# Substitutions in a nanobody against an SMI1/KNR4 family protein

A surface that mixes hydrophobic side chains, open backbone and charged groups poses a chemical problem: a binder must cover the greasy parts without leaving buried polar groups unpaired. This nanobody faced such a site, formed mostly by loops and helices, on an SMI1/KNR4 family protein from Gammaproteobacteria. All structures and binding outcomes here were computed, not measured.

Target: MLSEIEVRRLYIDDVEWERTSDSWKDLKPYRNFNSFSISDESVENYYLRLKERFNIPKAVLEQWLYGLYYDRNCVNNYGWIDFDGIDIMLEDLSLEKLREVRVIDDYRDYVEEGASYIAYEQLPCLEKDKDHWKSHGTWRTPPVILDVKGFPHDVIPDYSDIGSGMQLIEGHSRLGYLYAIANCNLGLADTHKAYVVKCKNA

Starting nanobody: QLQLVESGGGLVQAGGSMRLSCAASGTFYIALMGWHRQAPGKQRELVAKIENEETYYDDSVKGRFTISRDNTKNTVYLQMNSLKVEDTAVYYCAAILREDLDKTYWGQGTQVTVSS

Computed backbone of the complex, before any changes:
Amino acid sequence: MLSEIEVRRLYIDDVEWERTSDSWKDLKPYRNFNSFSISDESVENYYLRLKERFNIPKAVLEQWLYGLYYDRNCVNNYGWIDFDGIDIMLEDLSLEKLREVRVIDDYRDYVEEGASYIAYEQLPCLEKDKDHWKSHGTWRTPPVILDVKGFPHDVIPDYSDIGSGMQLIEGHSRLGYLYAIANCNLGLADTHKAYVVKCKNA
Amino acid sequence: QLQLVESGGGLVQAGGSMRLSCAASGTFYIALMGWHRQAPGKQRELVAKIENEETYYDDSVKGRFTISRDNTKNTVYLQMNSLKVEDTAVYYCAAILREDLDKTYWGQGTQVTVSS
């Protein structure tokens, strides 16, 4: 079994790790690189042990940190966040507002590909997600968005691809699908739910 | 939903080479892909996996097998060199989707037979 340090070094170097916040380091899911799995613990157990300290919705952990904690784009763009100093709220956003959400350069292609489809049956997602788009005109699983407003400018690292305003953390394909449905006039809801990460005292 | 289709299996002499391919249907976002094998009377065992660009190999195949992935096609390959009779097994492609990290999807399997 690889040590925690050995697992980490498969994905990011020591400099990338050391510059993450102390609270980021405490979000670590257990990883067993020798098995065919993303993590050694269930998402339920990951949530249960973190909820003692962090008020992070299970759906946010499941779609994001549980599988992507060591991803270089994840660490370098979001590892600076002090998770003791944030709130995550489920909010309703209009299509107009969602069009203003920034996407990091490395993930732009996922959004563009998702937006290229012209019918529900083409969407490369689960049948229950396609059914939800058809029935409700919106995504079944709300994406995760960072509201950069309220964070001091000096805590946002220069090496990150984070700008001002709203930044999509996770849900790039779903944002693409939303654009595809809008572009094809397939029946879009008036508002769309998203988990919005905010600075606590902003 | 996700379908995994293996190809490239067959009969090969010991010392030979063979390349397996596995294509995932559609453009699902795959978190992890890999190969397992099951010899007659044995349990299915992990042979190789790839997560992003990081690879793992079982000790019995290190230096002989190479896993690679074409992310634009969601296709994974297993290049098998210096094949041994004990490599004879049904080889299964496996994948885990980003949107369902607790579920493993399996292909139908492809037979690899290494003759002496």
């Amino acid at each position: 079994m690889l040590s925690e340090i050995e697992v980490r070094r498969l994905y990011i170097d020591d400099v990338e790790w050391e510059r993450t916040s102390d609270s980021w380091k405490d979000l670590k899911p257990y990883r067993n690189f020798n098995s065919f799995s993303i993590s050694d613990e269930s998402v339920e157990n990951y949530y249960l042990r973190l909820k003692e300290r962090f008020n992070i919705p299970k759906a946010v952990l499941e779609q994001w940190l549980y599988g992507l904690y060591y991803d270089r784009n994840c660490v370098n763009n979001y590892g600076w966040i002090d998770f003791d100093g944030i709130d995550i709220m489920l909010e309703d956003l209009s299509l107009e507002k969602l069009r203003e959400v920034r996407v990091i350069d490395d993930y732009r292609d996922y959004v563009e590909e998702g937006a290229s489809y012209i019918a529900y049956e083409q969407l490369p997602c689960l049948e229950k997600d396609k059914d939800h788009w058809k029935s409700h005109g919106t995504w079944r699983t709300p994406p995760v968005i960072l509201d950069v407003k309220g964070f001091p400018h000096d805590v946002i690292p220069d090496y990150s691809d984070i700008g001002s305003g709203m930044q999509l953390i996770e849900g790039h394909s779903r944002l693409g699908y939303l654009y595809a449905i809008a572009n094809c006039n397939l029946g879009l809801a008036d508002t769309h739910k998203a988990y919005v990460v905010k600075c606590k005292n902003a | 939903q996700l379908q995994l289709v293996e190809s490239g299996g067959g009969l090969v002499q010991a010392g030979g080479s063979m390349r397996l391919s596995c294509a995932a249907s559609g453009t699902f976002y795959i978190a992890l892909m890999g190969w397992h094998r099951q010899a007659p009377g044995k349990q299915r065992e992990l042979v190789a996996k790839i997560e992003n660009e990081e690879t793992y190999y079982d000790d019995s195949v290190k230096g002989r097998f190479t896993i690679s992935r074409d992310n634009t096609k969601n296709t994974v390959y297993l290049q098998m060199n210096s094949l041994k009779v004990e490599d004879t097994a049904v080889y299964y492609c496996a994948a885990i989707l980003r949107e369902d990290l607790d579920k493993t999807y399996w292909g139908q399997g492809t037979q690899v037979t290494v003759s002496s």

## Round 1: Y29R

The binder's Y29, in CDR1, lay against target Y110 and hydrogen-bonded to target S173. With arginine there, the design underperformed in silico. No reliable pose emerged, leaving the cause uncertain.

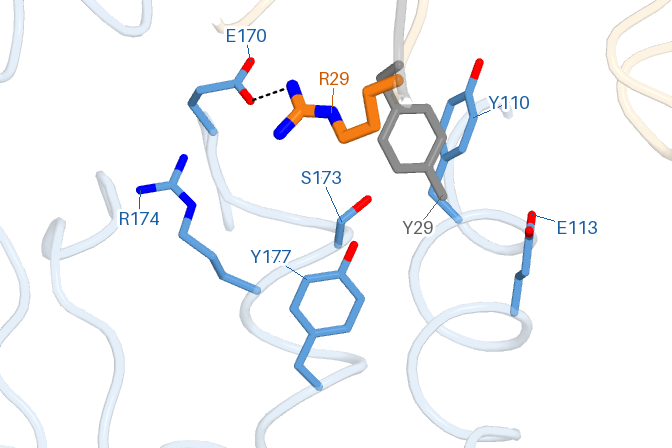
Y29R near target Y110, E170 and S173, with the old side chain gray, the new one orange and target residues blue. The close-ups each come from a single predicted structure, whose polar contacts are dashed; the text follows the consensus of the predictions, so the two can differ.

## Round 2: G34W

Tryptophan replaced G34 of CDR1, which only grazed target F36. The result was a predicted loss. The nanobody could not be placed confidently, perhaps because the bulky indole had no room.

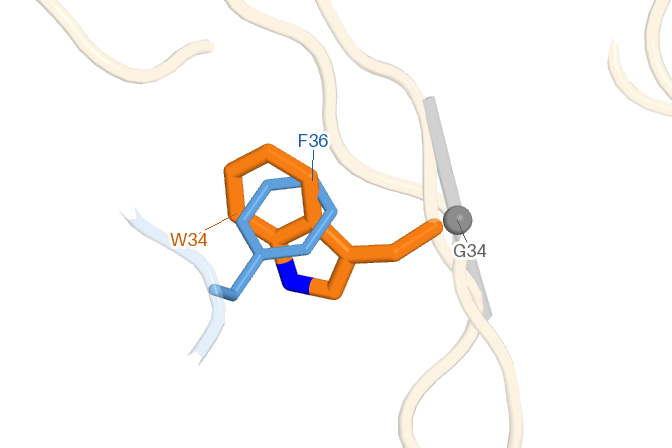
G34W laid onto the earlier pose, beside target F36.

## Round 3: R98Q

In CDR3, R98 touched target L68 and formed a salt bridge with target E170. The glutamine variant underperformed in silico. Its binding mode was unresolved, but a shorter, neutral side chain could not have kept the ion pair, a likely cost.

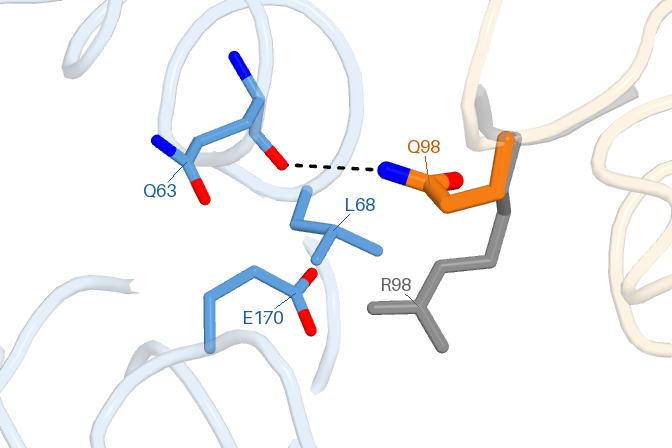
R98Q with target Q63, L68 and E170.

## Round 4: E51Q

E51 of CDR2 hydrogen-bonded to target Y11 and formed a salt bridge with target R31. Swapping its carboxylate for an amide brought a large predicted gain, and E51Q was carried forward.

Q51 rested against target I38 and hydrogen-bonded to its backbone. The binder's K49 also changed partners, leaving target F33 and bonding to target N32 and S37. An amide can donate hydrogen bonds where a carboxylate cannot, which may have helped CDR2 settle along this loop.

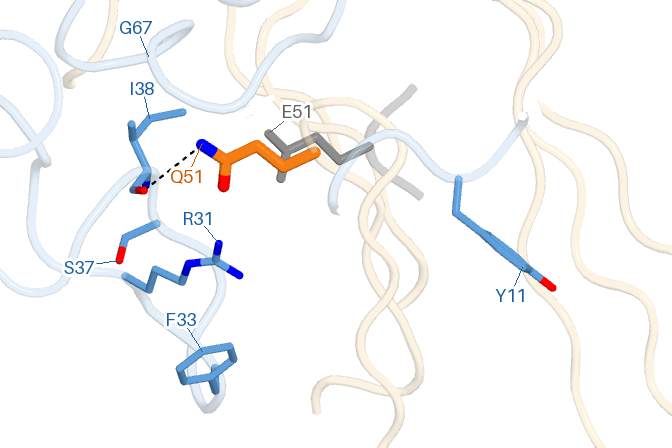
E51Q with target Y11, R31 and I38.

## Round 5: M33W

The CDR1 residue M33, which just brushed target F36, became tryptophan. The variant tied in silico with the best design so far and was not kept. Although binder Y56 gained contact with target N34, W33 still hardly reached F36, so its bulk apparently added little.

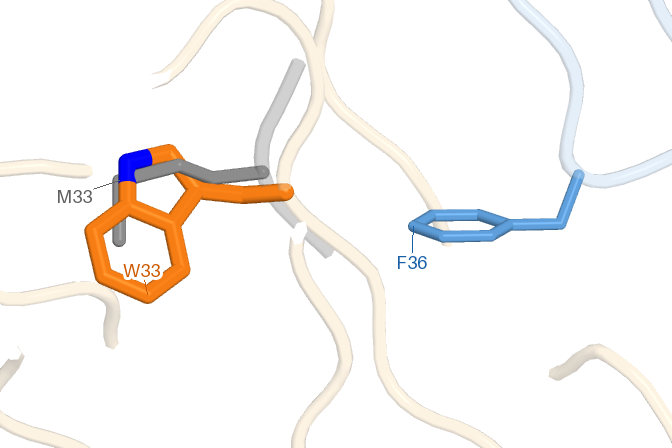
M33W beside target F36.

## Round 6: Y29I

With E51Q in place, binder Y29 hydrogen-bonded to target Y107. Substituting isoleucine caused a large predicted loss. There was no dependable pose to show whether the missing hydroxyl or the branched shape mattered.

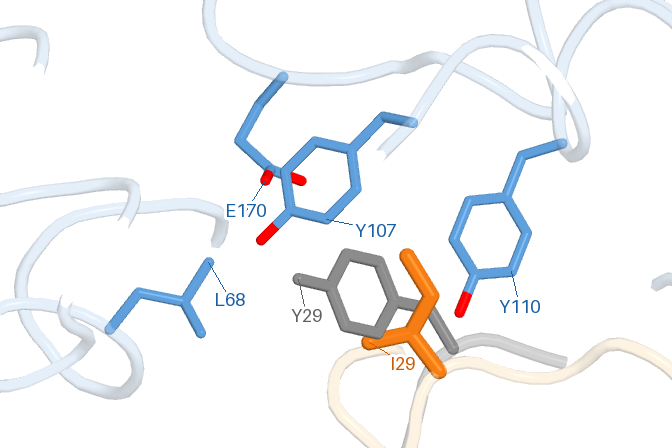
Y29I with target L68, Y107 and Y110.

## Round 7: L32N

Asparagine replaced L32 of CDR1, which lay across target F36, S37 and I38. Predicted binding was essentially unchanged, and leucine stayed.

N32 still touched target F36 and I38 and added a hydrogen bond to the F36 backbone. However, binder K49 lost its bond to the side chain of the target's own N32, and binder L101 left target I38. These changes plausibly cancelled out.

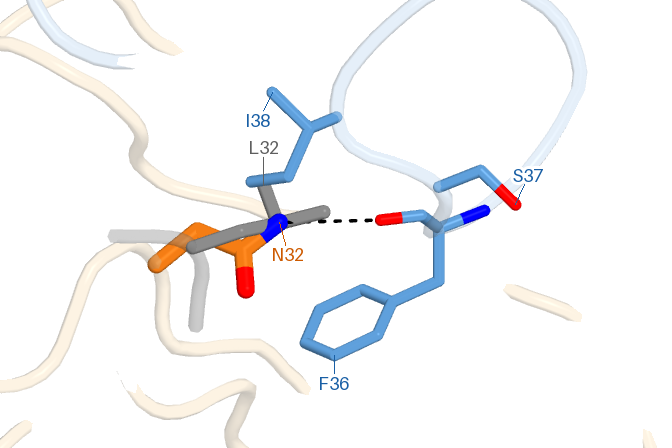
L32N with target F36, S37 and I38.

## Round 8: A94Q

At the base of CDR3, the methyl group of A94 met target F36. Glutamine at this position underperformed badly in silico. No convincing complex was modelled, possibly because a longer, polar side chain crowded the ring.

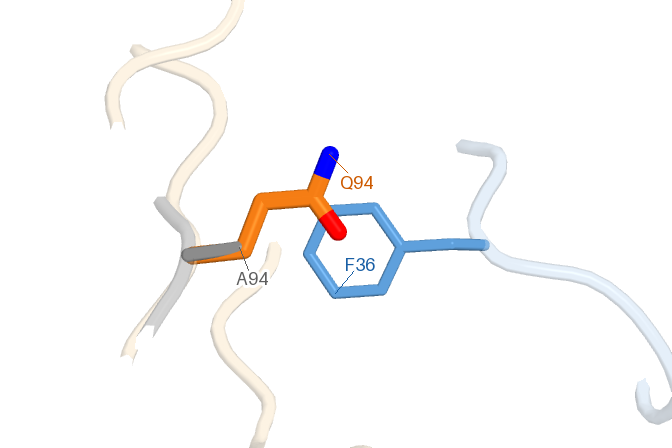
A94Q beside target F36.

## Round 9: Y29G

This substitution removed the side chain of binder Y29, and with it the hydrogen bond to target Y107. In silico it outperformed the best design so far, and it was kept alongside E51Q.

G29 made no lasting contact itself. Instead, binder T27 gained hydrogen bonds to target S173 and Y177, and binder A31 met target I38 while binder L101 lost it. A close approach of like charges, binder E99 and target D129, also disappeared. Given the losses with arginine and isoleucine, glycine's small size or flexibility probably let CDR1 rearrange.

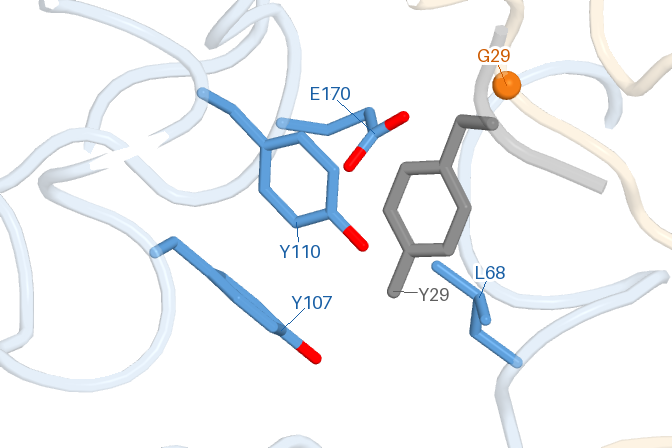
Y29G with target L68, Y107 and Y110.

## Round 10: E54L

By now, E54 of CDR2 formed a salt bridge with target R31. Changing it to leucine produced a large predicted loss. L54 touched target I12, R31 and Y70, but the pose shifted, and binder T27 and Q51 lost their bonds to target S173 and I38, respectively. Nonpolar contact seemed a poor replacement for charge pairing.

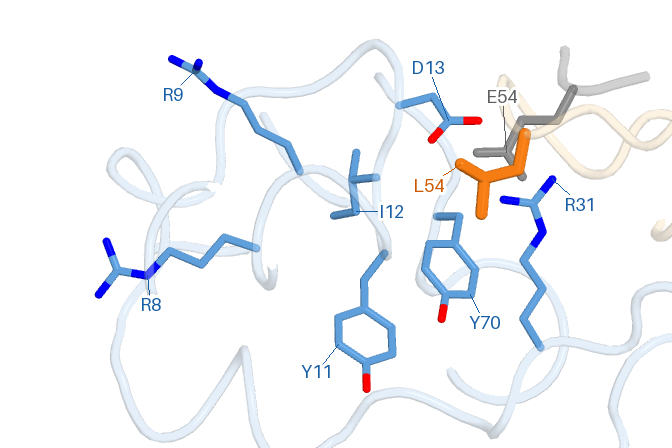
E54L with target I12, R31 and Y70.

## Round 11: Y56E

Glutamate replaced Y56 of CDR2, whose ring leaned on target F33 and N34. The design underperformed by a wide margin in silico. E56 reached only F33, and binder K49 and Q51 lost part of their hold on the same target loop. The ring may have braced this whole stretch.

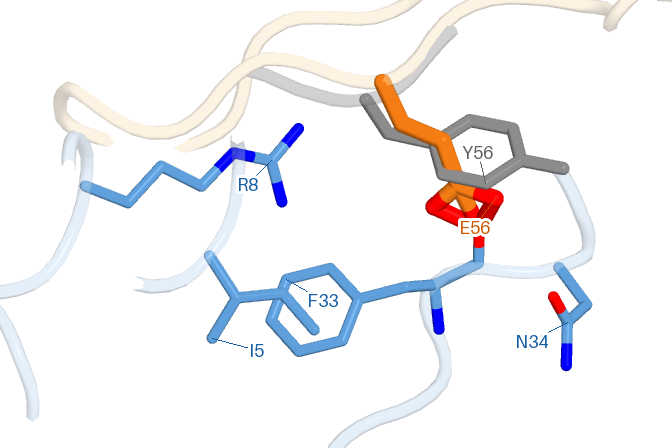
Y56E with target F33 and N34.

## Round 12: E54I

Binder E54, paired with target R31, was changed to isoleucine. A large predicted loss followed. I54 touched R31 without balancing its charge, the likely problem. The effect reached CDR1, where T27 lost its hydrogen bonds and F28 parted from target C125.

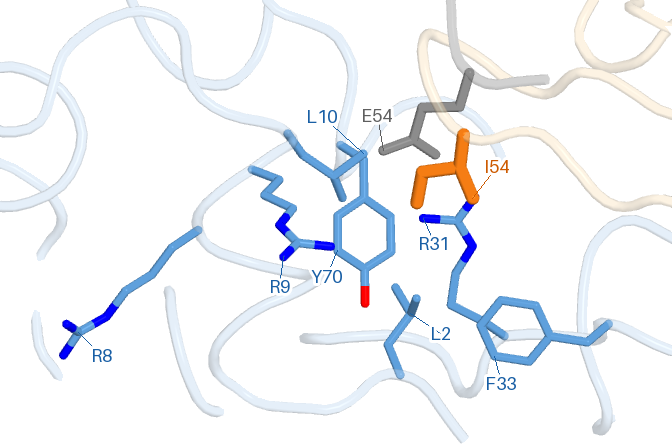
E54I with target L10, R31 and F33.

## Round 13: I96E

I96 of CDR3 nestled against target F36 and I38. Its replacement by glutamate underperformed severely in silico. No trustworthy pose was found, consistent with the cost of burying a charge against hydrophobic side chains.

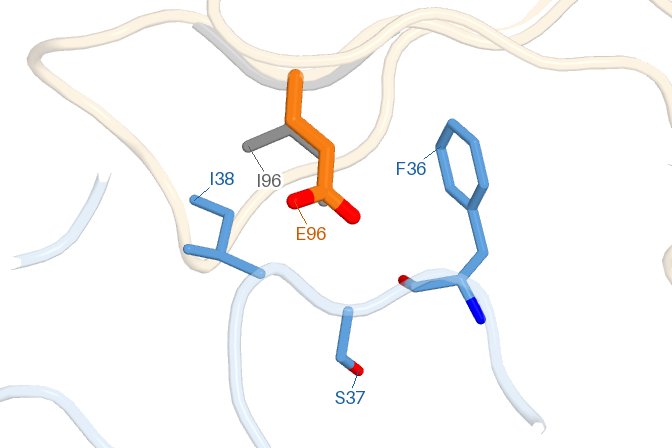
I96E laid onto the earlier pose, with target F36 and I38.

## Round 14: E54S

Small, polar serine took the place of binder E54, the partner of target R31. The predicted loss was large. S54 scarcely reached target L10 and R31, and binder E99 again approached the like charge of target D129. Since leucine, isoleucine and serine all fared poorly, the missing negative charge was the simplest explanation.

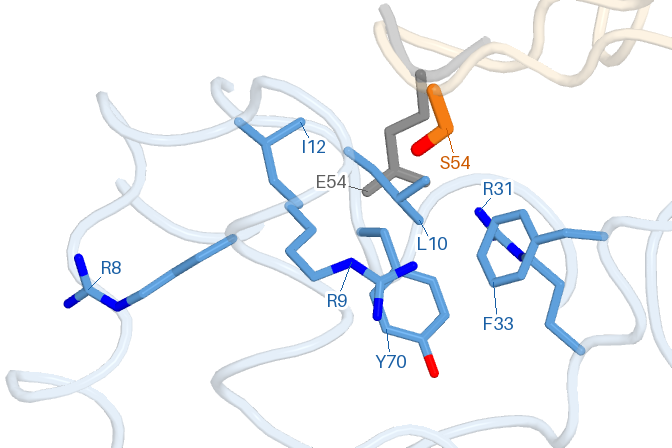
E54S with target L10 and R31.

## Round 15: A94L

Leucine enlarged binder A94, next to target F36, while keeping the position nonpolar. This gave a large predicted loss, with no well-defined pose. Because glutamine had done likewise, size rather than polarity was probably the obstacle.

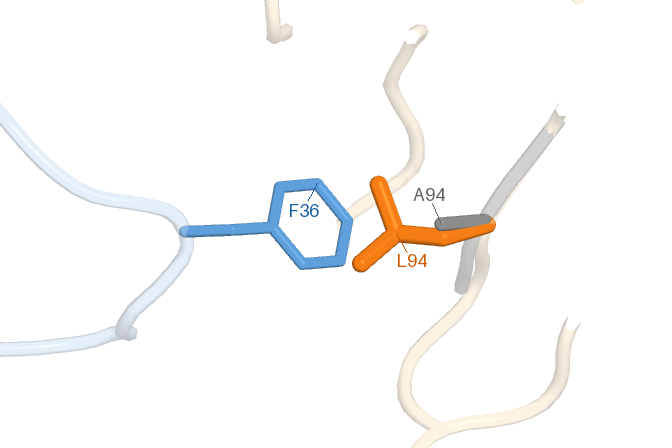
A94L laid onto the earlier pose, beside target F36.

## Round 16: M33V

Binder M33, at the fringe of target F36, became valine. The variant underperformed in silico. V33 remained marginal to the interface, yet binder T27 lost its hydrogen bonds and binder A31 left target I38. As tryptophan had been tolerated, valine's shorter, β-branched shape may have altered CDR1 indirectly.

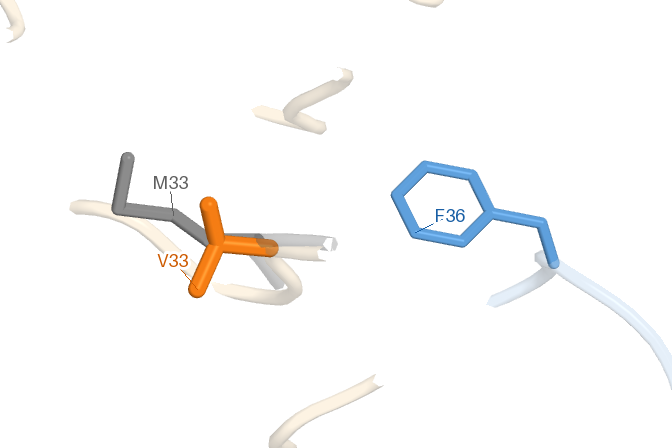
M33V beside target F36.

## The final design: E51Q+Y29G

The best design overall was E51Q+Y29G. It far outperformed the starting nanobody in silico, although its interface was predicted with only moderate confidence.

Final nanobody: QLQLVESGGGLVQAGGSMRLSCAASGTFGIALMGWHRQAPGKQRELVAKIQNEETYYDDSVKGRFTISRDNTKNTVYLQMNSLKVEDTAVYYCAAILREDLDKTYWGQGTQVTVSS

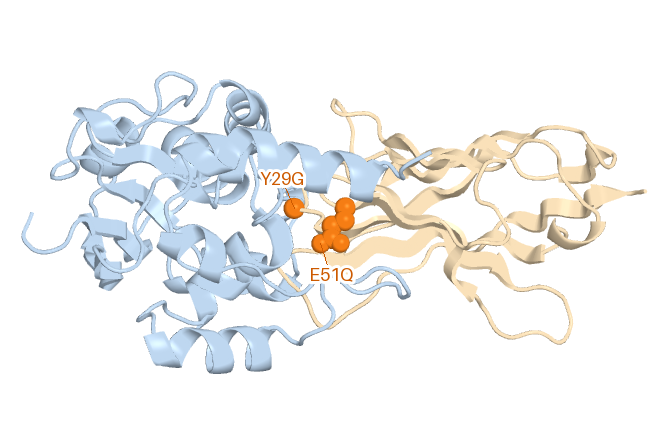
The whole E51Q+Y29G complex, with the target pale blue, the binder pale orange and the changed side chains as orange spheres.

## What this target wants from a binder

The predictions favored a snug pocket around target F36, lined by binder L32, H36, L46, K49, A94, I96 and T104. Within it, they preferred a small residue at 94, a hydrophobic one at 96 and glycine at nearby 34, while position 32 accepted leucine or asparagine.

Along the rest of that target loop, they favored hydrogen-bond donors at binder K49 and Q51 to engage the backbone, and an aromatic ring at binder 56. They also favored an acid at binder 54 facing target R31, and a base at binder 98 facing target E170. In CDR1, glycine at 29 did best, apparently by letting its neighbors reach the target.

The predictions argued against bulk at binder 34 or 94, glutamate at 56 or 96, arginine or isoleucine at 29, valine at 33, and neutral residues at 54 or 98. Each modelled salt bridge needed its own test, however, since position 51 did far better as a neutral amide.